# Substitutions in a minibinder against a Rhodobacterales PAS domain protein

The starting design, an 88-residue helical minibinder, sat with its first and third helices against a PAS domain-containing protein from Rhodobacterales. Every structure and outcome described here was computed, and none was measured.

Target sequence: MFTADFSASDLDPALKPLLLFWQKASHAGAFPRLAEVGLPYVGTMTNILAVFEIERTGTGEAADFKALYVRSKIINTLSTKVAGTRLSERPGFGPGSMIWTCFAEVAANPRPLLVSLPYVGPLPEYRSSTEIMLPLRGEGTTVDYVMTGVVLLEQEYLCPDRA

Starting binder: GEHRRLTRELFRLYQQFADAADRADAAEARGDEEAEEAALAEMARIYREMAELVEKNPRHNSDLKEIMDRNLGAYPLLMEKVERILAR

Predicted starting complex, target first:
């Protein structure tokens, strides 16, 4: 499930610096360009980060999402070679998946999204995942990239009444 | 277009740089000076490849350089070590 109705204070502490850097680069009602987003000041932020390119059809619809840069340990636990691949090429991530729907939403209606999904994977210490998806422009006015941060919420790390 | 292709290449190199940075940090943590030096040397080689990509593409070099500089800004301490190698 996703929402655009959130602020930095709603975020996991690991995600907050990423949103703040994105907001700092935003100017005059325009989304930041990829070149304008700085990453230099939060070392642990690099461990949650990925950047995807939006590949569009001739009519402007999102056709796929190509991972340009992946430091997220969560994404990398699926494969050490996620960077350079398309979202549709990974089992369970293609059209019809909840994660695809979120990427497609950013591409179609650009704005920051907060994404929260139940964890159904094999690692018993995790309950859910939390992700932010941040639109970035290329060289023009079109949103051509999505910058993401992903964290898993552990049962012991977070209070059990936070589902 | 050409800008998108060059951005892909720059991030491909940056991914390799980041992977080498992880190896440098791991080698330092275990006290393996030879492995740390090898990883730093690899980072220096990748840095030169990124710099050449920027220099060889003058229509896009201000954007590419901004991306390169911001991305490398994530590694201020390692870049100090890499810069010493580059000065050799």
């Amino acid at each position: 499930m996703f929402t655009a109705d959130f602020s930095a204070s709603d975020l996991d502490p690991a995600l907050k610096p990423l949103l703040l850097f994105w907001q700092k680069a935003s100017h005059a009602g325009a989304f930041p360009r990829l070149a304008e987003v700085g990453l230099p000041y939060v070392g642990t932020m690099t461990n949650i980060l990925a950047v995807f390119e939006i590949e569009r059809t001739g009519t402007g619809e999102a056709a796929d999402f190509k991972a340009l840069y992946v430091r997220s340990k969560i994404i990398n636990t699926l494969s050490t070679k996620v960077a350079g691949t398309r979202l549709s090429e990974r089992p369970g991530f293609g059209p019809g998946s909840m994660i695809w729907t979120c990427f497609a939403e950013v591409a179609a209606n650009p704005r920051p999204l907060l994404v929260s999904l139940p964890y159904v994977g094999p690692l018993p210490e995790y309950r859910s995942s939390t992700e932010i998806m941040l639109p970035l422009r290329g060289e023009g006015t079109t949103v051509d990239y999505v910058m993401t941060g992903v964290v898993l919420l552990e049962q012991e790390y977070l209070c059990p009444d936070r589902a | 277009g050409e800008h998108r292709r060059l951005t892909r290449e720059l991030f491909r190199l940056y991914q390799q740089f980041a992977d080498a940075a992880d190896r440098a940090d791991a080698a330092e943590a275990r006290g393996d000076e030879e492995a740390e030096e090898a990883a730093l040397a690899e980072m220096a080689r990748i840095y030169r490849e990124m710099a050449e990509l920027v220099e060889k593409n003058p229509r896009h070099n201000s954007d590419l350089k901004e991306i390169m500089d911001r991305n490398l800004g994530a590694y201020p301490l390692l870049m100090e070590k890499v810069e010493r190698i580059l000065a050799r």

Helix 1 lay across the target's strands. At one end, binder R4 and R8 met an acidic patch formed by target E53, E55 and D144. In the middle, binder F11, Y14 and Q15 gathered around target Y69, and farther along, binder D19 and D22 paired with target R71. Helix 3 ran beside the target's R33 to G38 stretch. Each trial was compared with the parent, the best design up to that point.

## Trial 1: A18Y

A18Y was predicted to diminish binding. The alanine in helix 1 had rested against target R71, and tyrosine reached target Y69 as well, while binder E66 lost touch with target A35. The larger ring may have shifted the binder's seating.

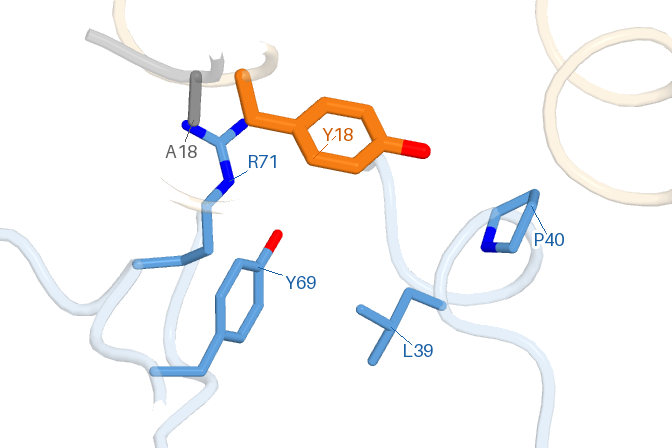
A18Y beside target Y69 and R71, with the old side chain gray, the new one orange and target residues blue. Dashes in these pictures mark polar contacts in a single prediction; the description keeps to bonds found in a majority of the models.

## Trial 2: Q15M

With Q15M, the design was predicted to bind far worse. The helix 1 glutamine had lain against target Y69 and A83 and hydrogen-bonded to the V70 backbone. The variant could not be placed reliably, perhaps because methionine has similar length but no amide to make that bond.

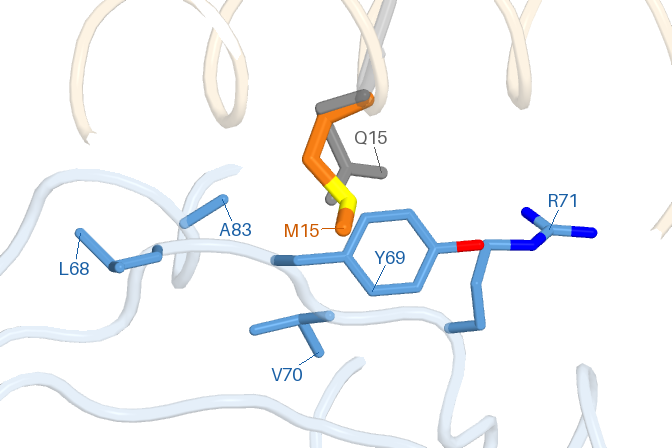
Q15M overlaid on the parent's pose, near target Y69, V70 and A83.

## Trial 3: G73T

G73T left predicted binding about the same. Glycine and threonine both merely grazed target P40 from helix 3, so the added bulk apparently had little to engage.

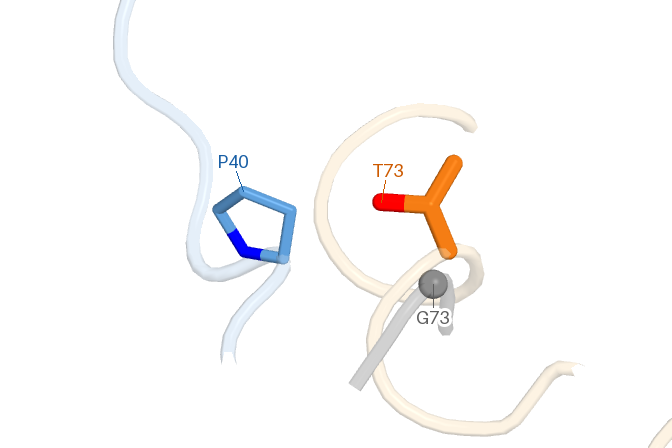
G73T with target P40.

## Trial 4: T7E

The T7E substitution was computed to be strongly unfavorable. Threonine in helix 1 had leaned on target Y145, and glutamate hydrogen-bonded to it instead. Binder R8 lost its salt bridge to target E55, and binder E66 left target A35. A carboxylate may be poorly tolerated so near the acidic patch and hydrophobic L34.

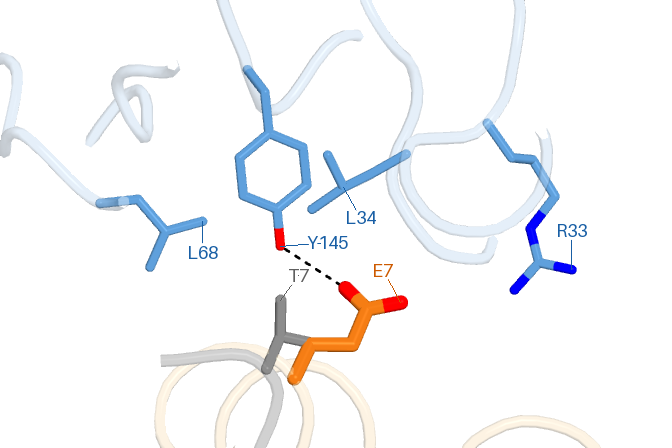
T7E among target L34, L68 and Y145.

## Trial 5: R4Y

R4Y was predicted to diminish binding sharply. This helix 1 arginine had formed salt bridges with target E53 and D144 and a hydrogen bond to the I54 backbone. No dependable binding arrangement emerged with tyrosine, plausibly because a neutral ring cannot complement those carboxylates.

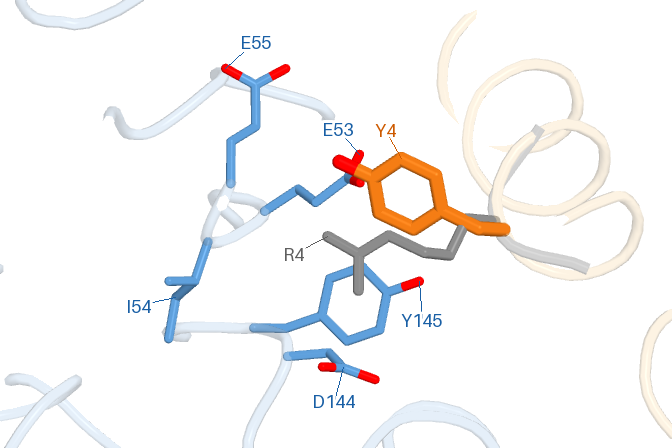
R4Y overlaid on the parent's pose, near target E53, I54 and D144.

## Trial 6: A18S

A18S was predicted to boost binding, and the variant became the parent. Serine kept alanine's contact with target R71 and added both packing and a hydrogen bond with target Y69. Considering the earlier tyrosine, the site seemed to suit a small polar group better than bulk.

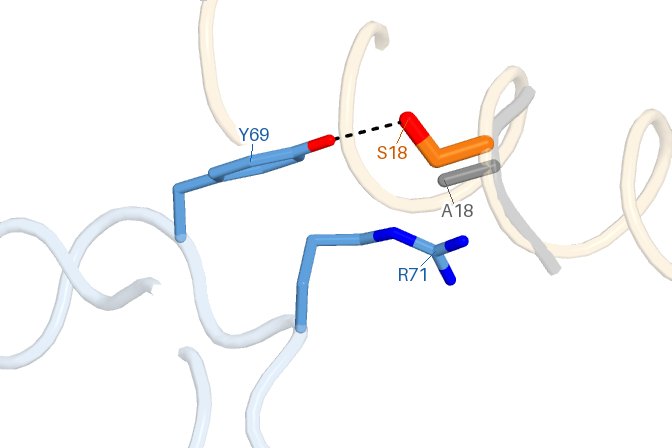
A18S beside target Y69 and R71.

## Trial 7: Q15R

The Q15R variant was predicted to bind much worse. Arginine still touched target A83, but lost glutamine's contact with Y69 and its bond to the V70 backbone. Binder S18 also came away from Y69, and binder R8 from target L68. Together with methionine, this suggested that glutamine's particular reach and amide mattered.

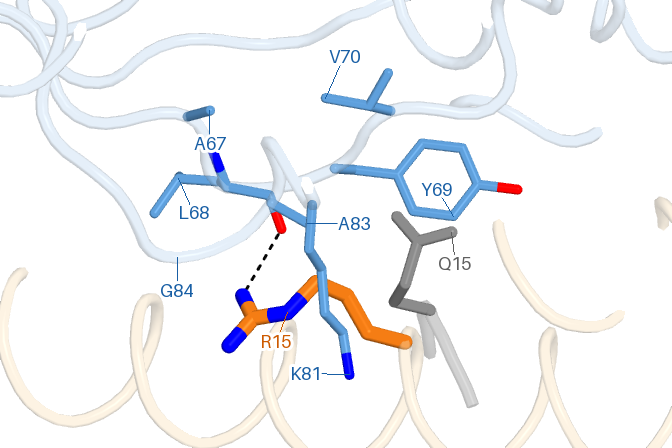
Q15R among target Y69, V70 and A83.

## Trial 8: H3Y

H3Y was computed to be favorable and was carried forward. Near the start of helix 1, histidine had touched only target E139, whereas tyrosine also covered G138. Binder D63 additionally met target A35. A glycine leaves the loop backbone exposed, which probably gave the larger ring a surface to lie on.

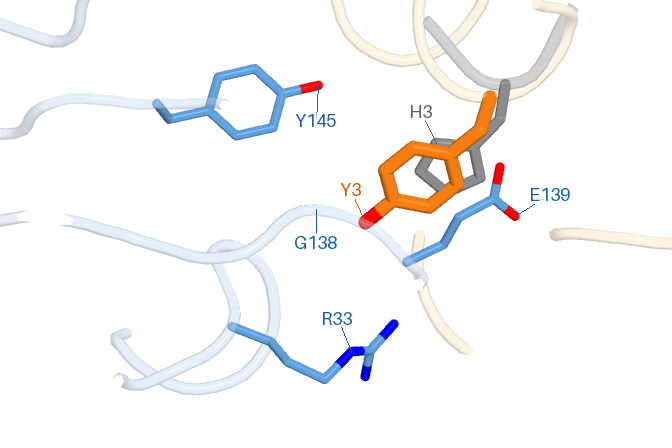
H3Y beside target G138 and E139.

## Trial 9: M68L

Predicted binding was essentially unchanged by M68L, and the parent stayed. Neither side chain at this helix 3 position made lasting contact with the target.

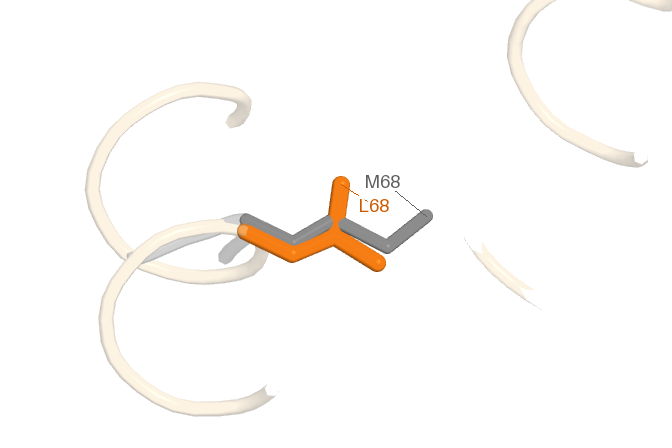
M68L, with no target residue close enough to be drawn.

## Trial 10: K56R/E66L/N71W

K56R/E66L/N71W was predicted to bind better, and all three substitutions were retained. Position 56 in helix 2 stayed clear of the target. In helix 3, L66 lay against target A35 as glutamate had, now offering a nonpolar partner for its methyl group.

Binder N71 had only brushed target L39, but tryptophan settled against L39, L49, V51, Y69 and M147, a largely hydrophobic pocket well suited to an indole. Binder A74 gained a backbone hydrogen bond with target V42, binder P76 met target Y41, and binder T7 exchanged packing on target Y145 for a hydrogen bond. Filling the pocket was a plausible explanation, though no substitution here was tested alone.

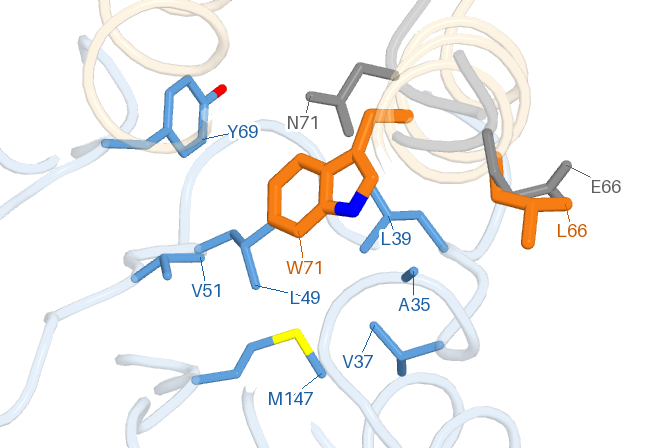
N71W and E66L with target A35, L39, L49, V51, Y69 and M147.

## Trial 11: A74E

A74E was computed to be unfavorable. Alanine in helix 3 had nestled against target L39, with its backbone bonded to V42. Glutamate gave up both and lay against target Y41, while binder R70 moved its backbone hydrogen bond from target A35 to E36. A longer, charged side chain probably fitted poorly against this nonpolar loop.

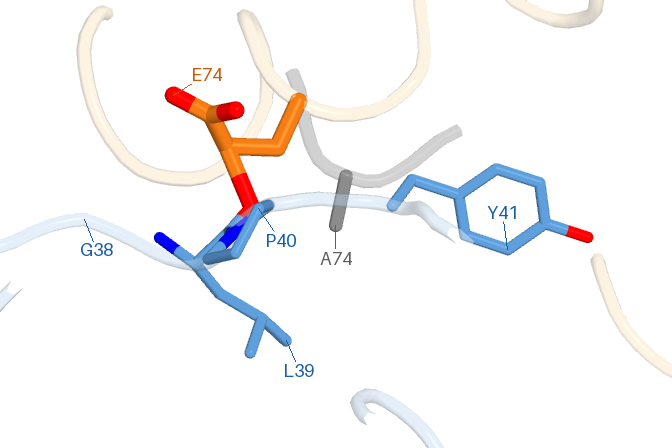
A74E near target L39, P40 and Y41.

## Trial 12: R70F

For R70F, the prediction was diminished binding. The helix 3 arginine had hydrogen-bonded to the target A35 backbone while lying along E36 and G38. Phenylalanine kept that packing and added V37, but could not make the bond, and binder W71 and A74 both lost target L39. Added nonpolar surface apparently did not compensate.

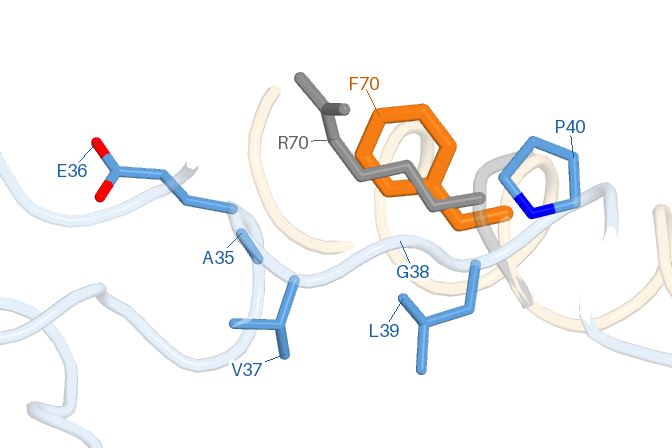
R70F along target A35, E36, V37 and G38.

## Trial 13: Y75F

Y75F made no appreciable difference to predicted binding and was not kept. Tyrosine, in the loop after helix 3, had touched target V42, whereas phenylalanine only skimmed target T46 and R71. Binder A74 lost target L39 and switched its backbone bond from V42 to G43, suggesting that this edge could rearrange at little cost.

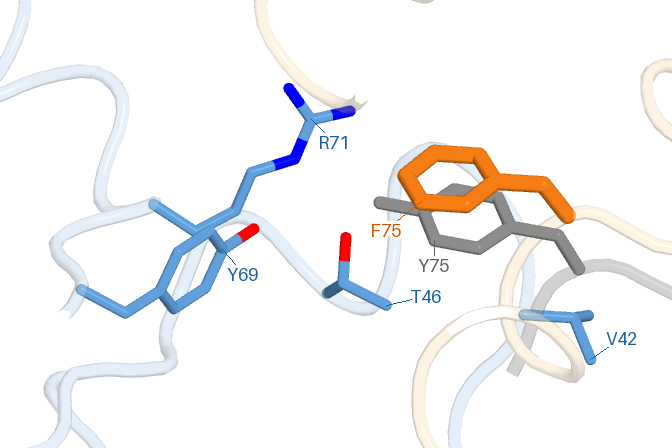
Y75F near target V42, T46 and R71.

## Trial 14: R70M

The design carrying R70M was predicted to bind worse. Of arginine's contacts, methionine kept only target G38, and binder A74 lost its bond to target V42. Both replacements at position 70 lacked a side-chain donor for the target backbone, as well as a positive charge beside E36, which may explain their similar outcomes.

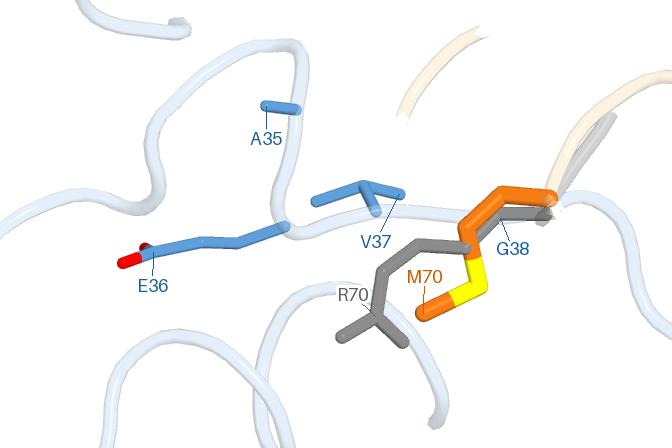
R70M along target A35, E36 and G38.

## Trial 15: T7V/R8K/D22S

T7V/R8K/D22S, all in helix 1, was computed to be roughly neutral, so the parent stood. Valine packed against target Y145 where threonine had hydrogen-bonded. Lysine kept arginine's salt bridge to target E53 and lost E55, but also escaped the like charge of target R86. Serine traded aspartate's salt bridge with target R71 for a hydrogen bond to S72.

Gains and losses may have cancelled. Still, tolerance of valine here, unlike glutamate earlier, hinted that a compact, uncharged residue at position 7 mattered more than hydrogen bonding.

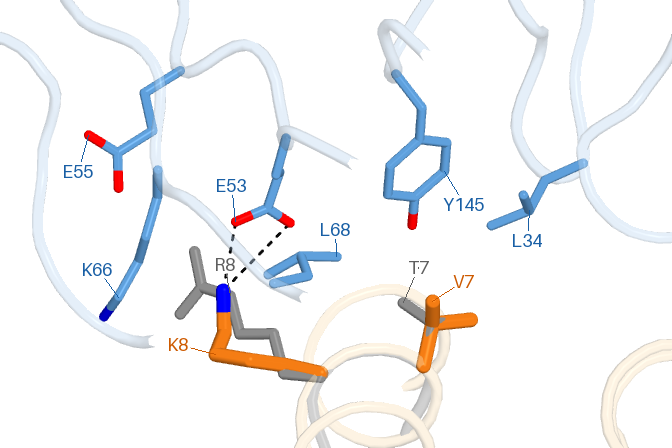
R8K and T7V with target E53, E55, K66 and Y145.

## Trial 16: D63S/L66F/I67V

Together, D63S/L66F/I67V in helix 3 were predicted to diminish binding. Serine lost aspartate's salt bridge to target R33 and its contact with A35, only grazing E139. Phenylalanine touched target A35 as leucine had, while the shorter valine kept A35 but no longer reached L34. The lost charge pair and reduced packing were both plausible causes, and the trial could not separate them.

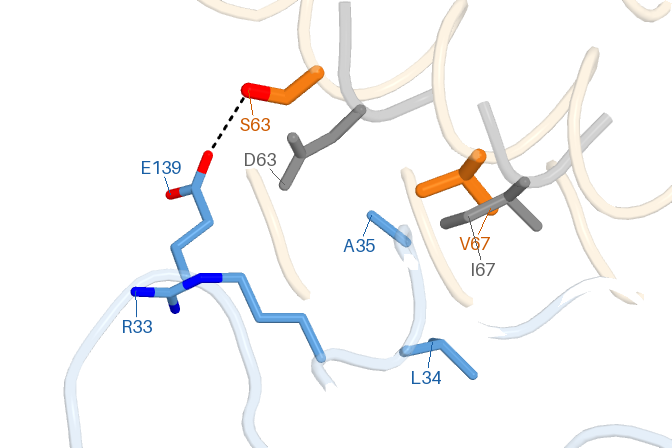
I67V and D63S near target R33, L34, A35 and E139.

## Trial 17: P76L

With P76L, predicted binding held about level, and the parent was retained. Proline at the start of helix 4 had touched target Y41, while leucine found no stable partner. That peripheral contact seemed to contribute little.

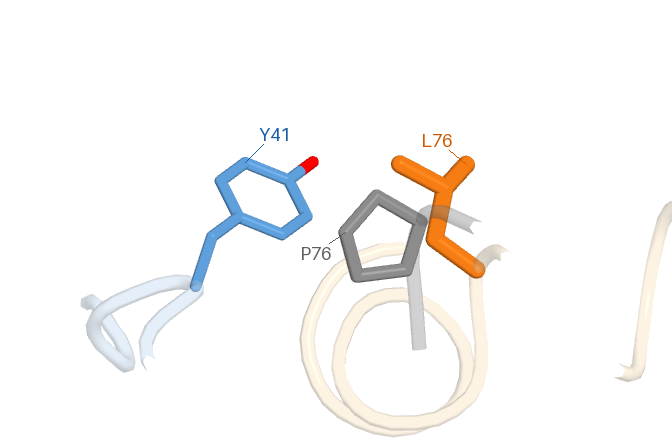
P76L with target Y41.

## The final design

The best design came from trial 10 and carried H3Y/A18S/K56R/E66L/N71W. It was predicted to bind far better than the start, with a confidently modelled interface.

Final binder: GEYRRLTRELFRLYQQFSDAADRADAAEARGDEEAEEAALAEMARIYREMAELVERNPRHNSDLKLIMDRWLGAYPLLMEKVERILAR

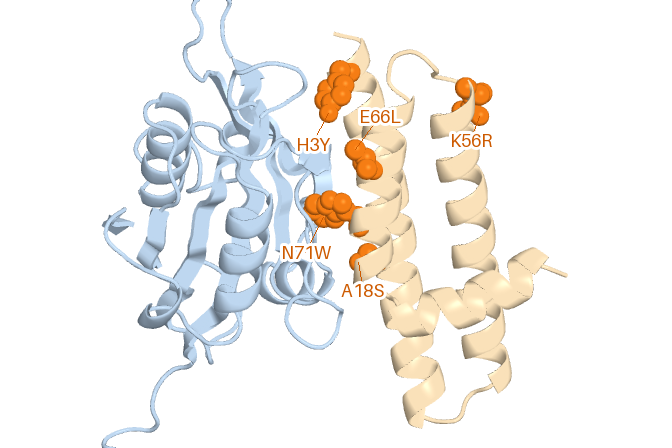
The whole final complex, with the target pale blue, the binder pale orange and side chains that differ from the start as orange spheres.

## What this target wants

On helix 1, the predictions favor arginine at position 4 against target E53 and D144, and glutamine at 15 against the target V70 backbone. Replacing either carried a large predicted cost, as did glutamate at 7, where a compact, uncharged residue seems preferable. They also favor tyrosine at 3 over the target's G138 loop and serine, rather than a bulky ring, at 18 beside target Y69. Binder F11 and Y14 supplied aromatic packing but were never varied, and position 8 was only tried with a positive charge.

On helix 3, the predictions favor arginine at 70 over a hydrophobic residue, and alanine over glutamate at 74. Tryptophan at 71 in the pocket around target V51 and M147, leucine at 66, and the retained D63 and I67 are supported only by combined substitutions. Binder positions 68, 73, 75 and 76 were indifferent to the changes tried. Overall, the predictions favor filling the hydrophobic pocket while preserving the polar anchors around it, and disfavor trading those anchors for nonpolar contact.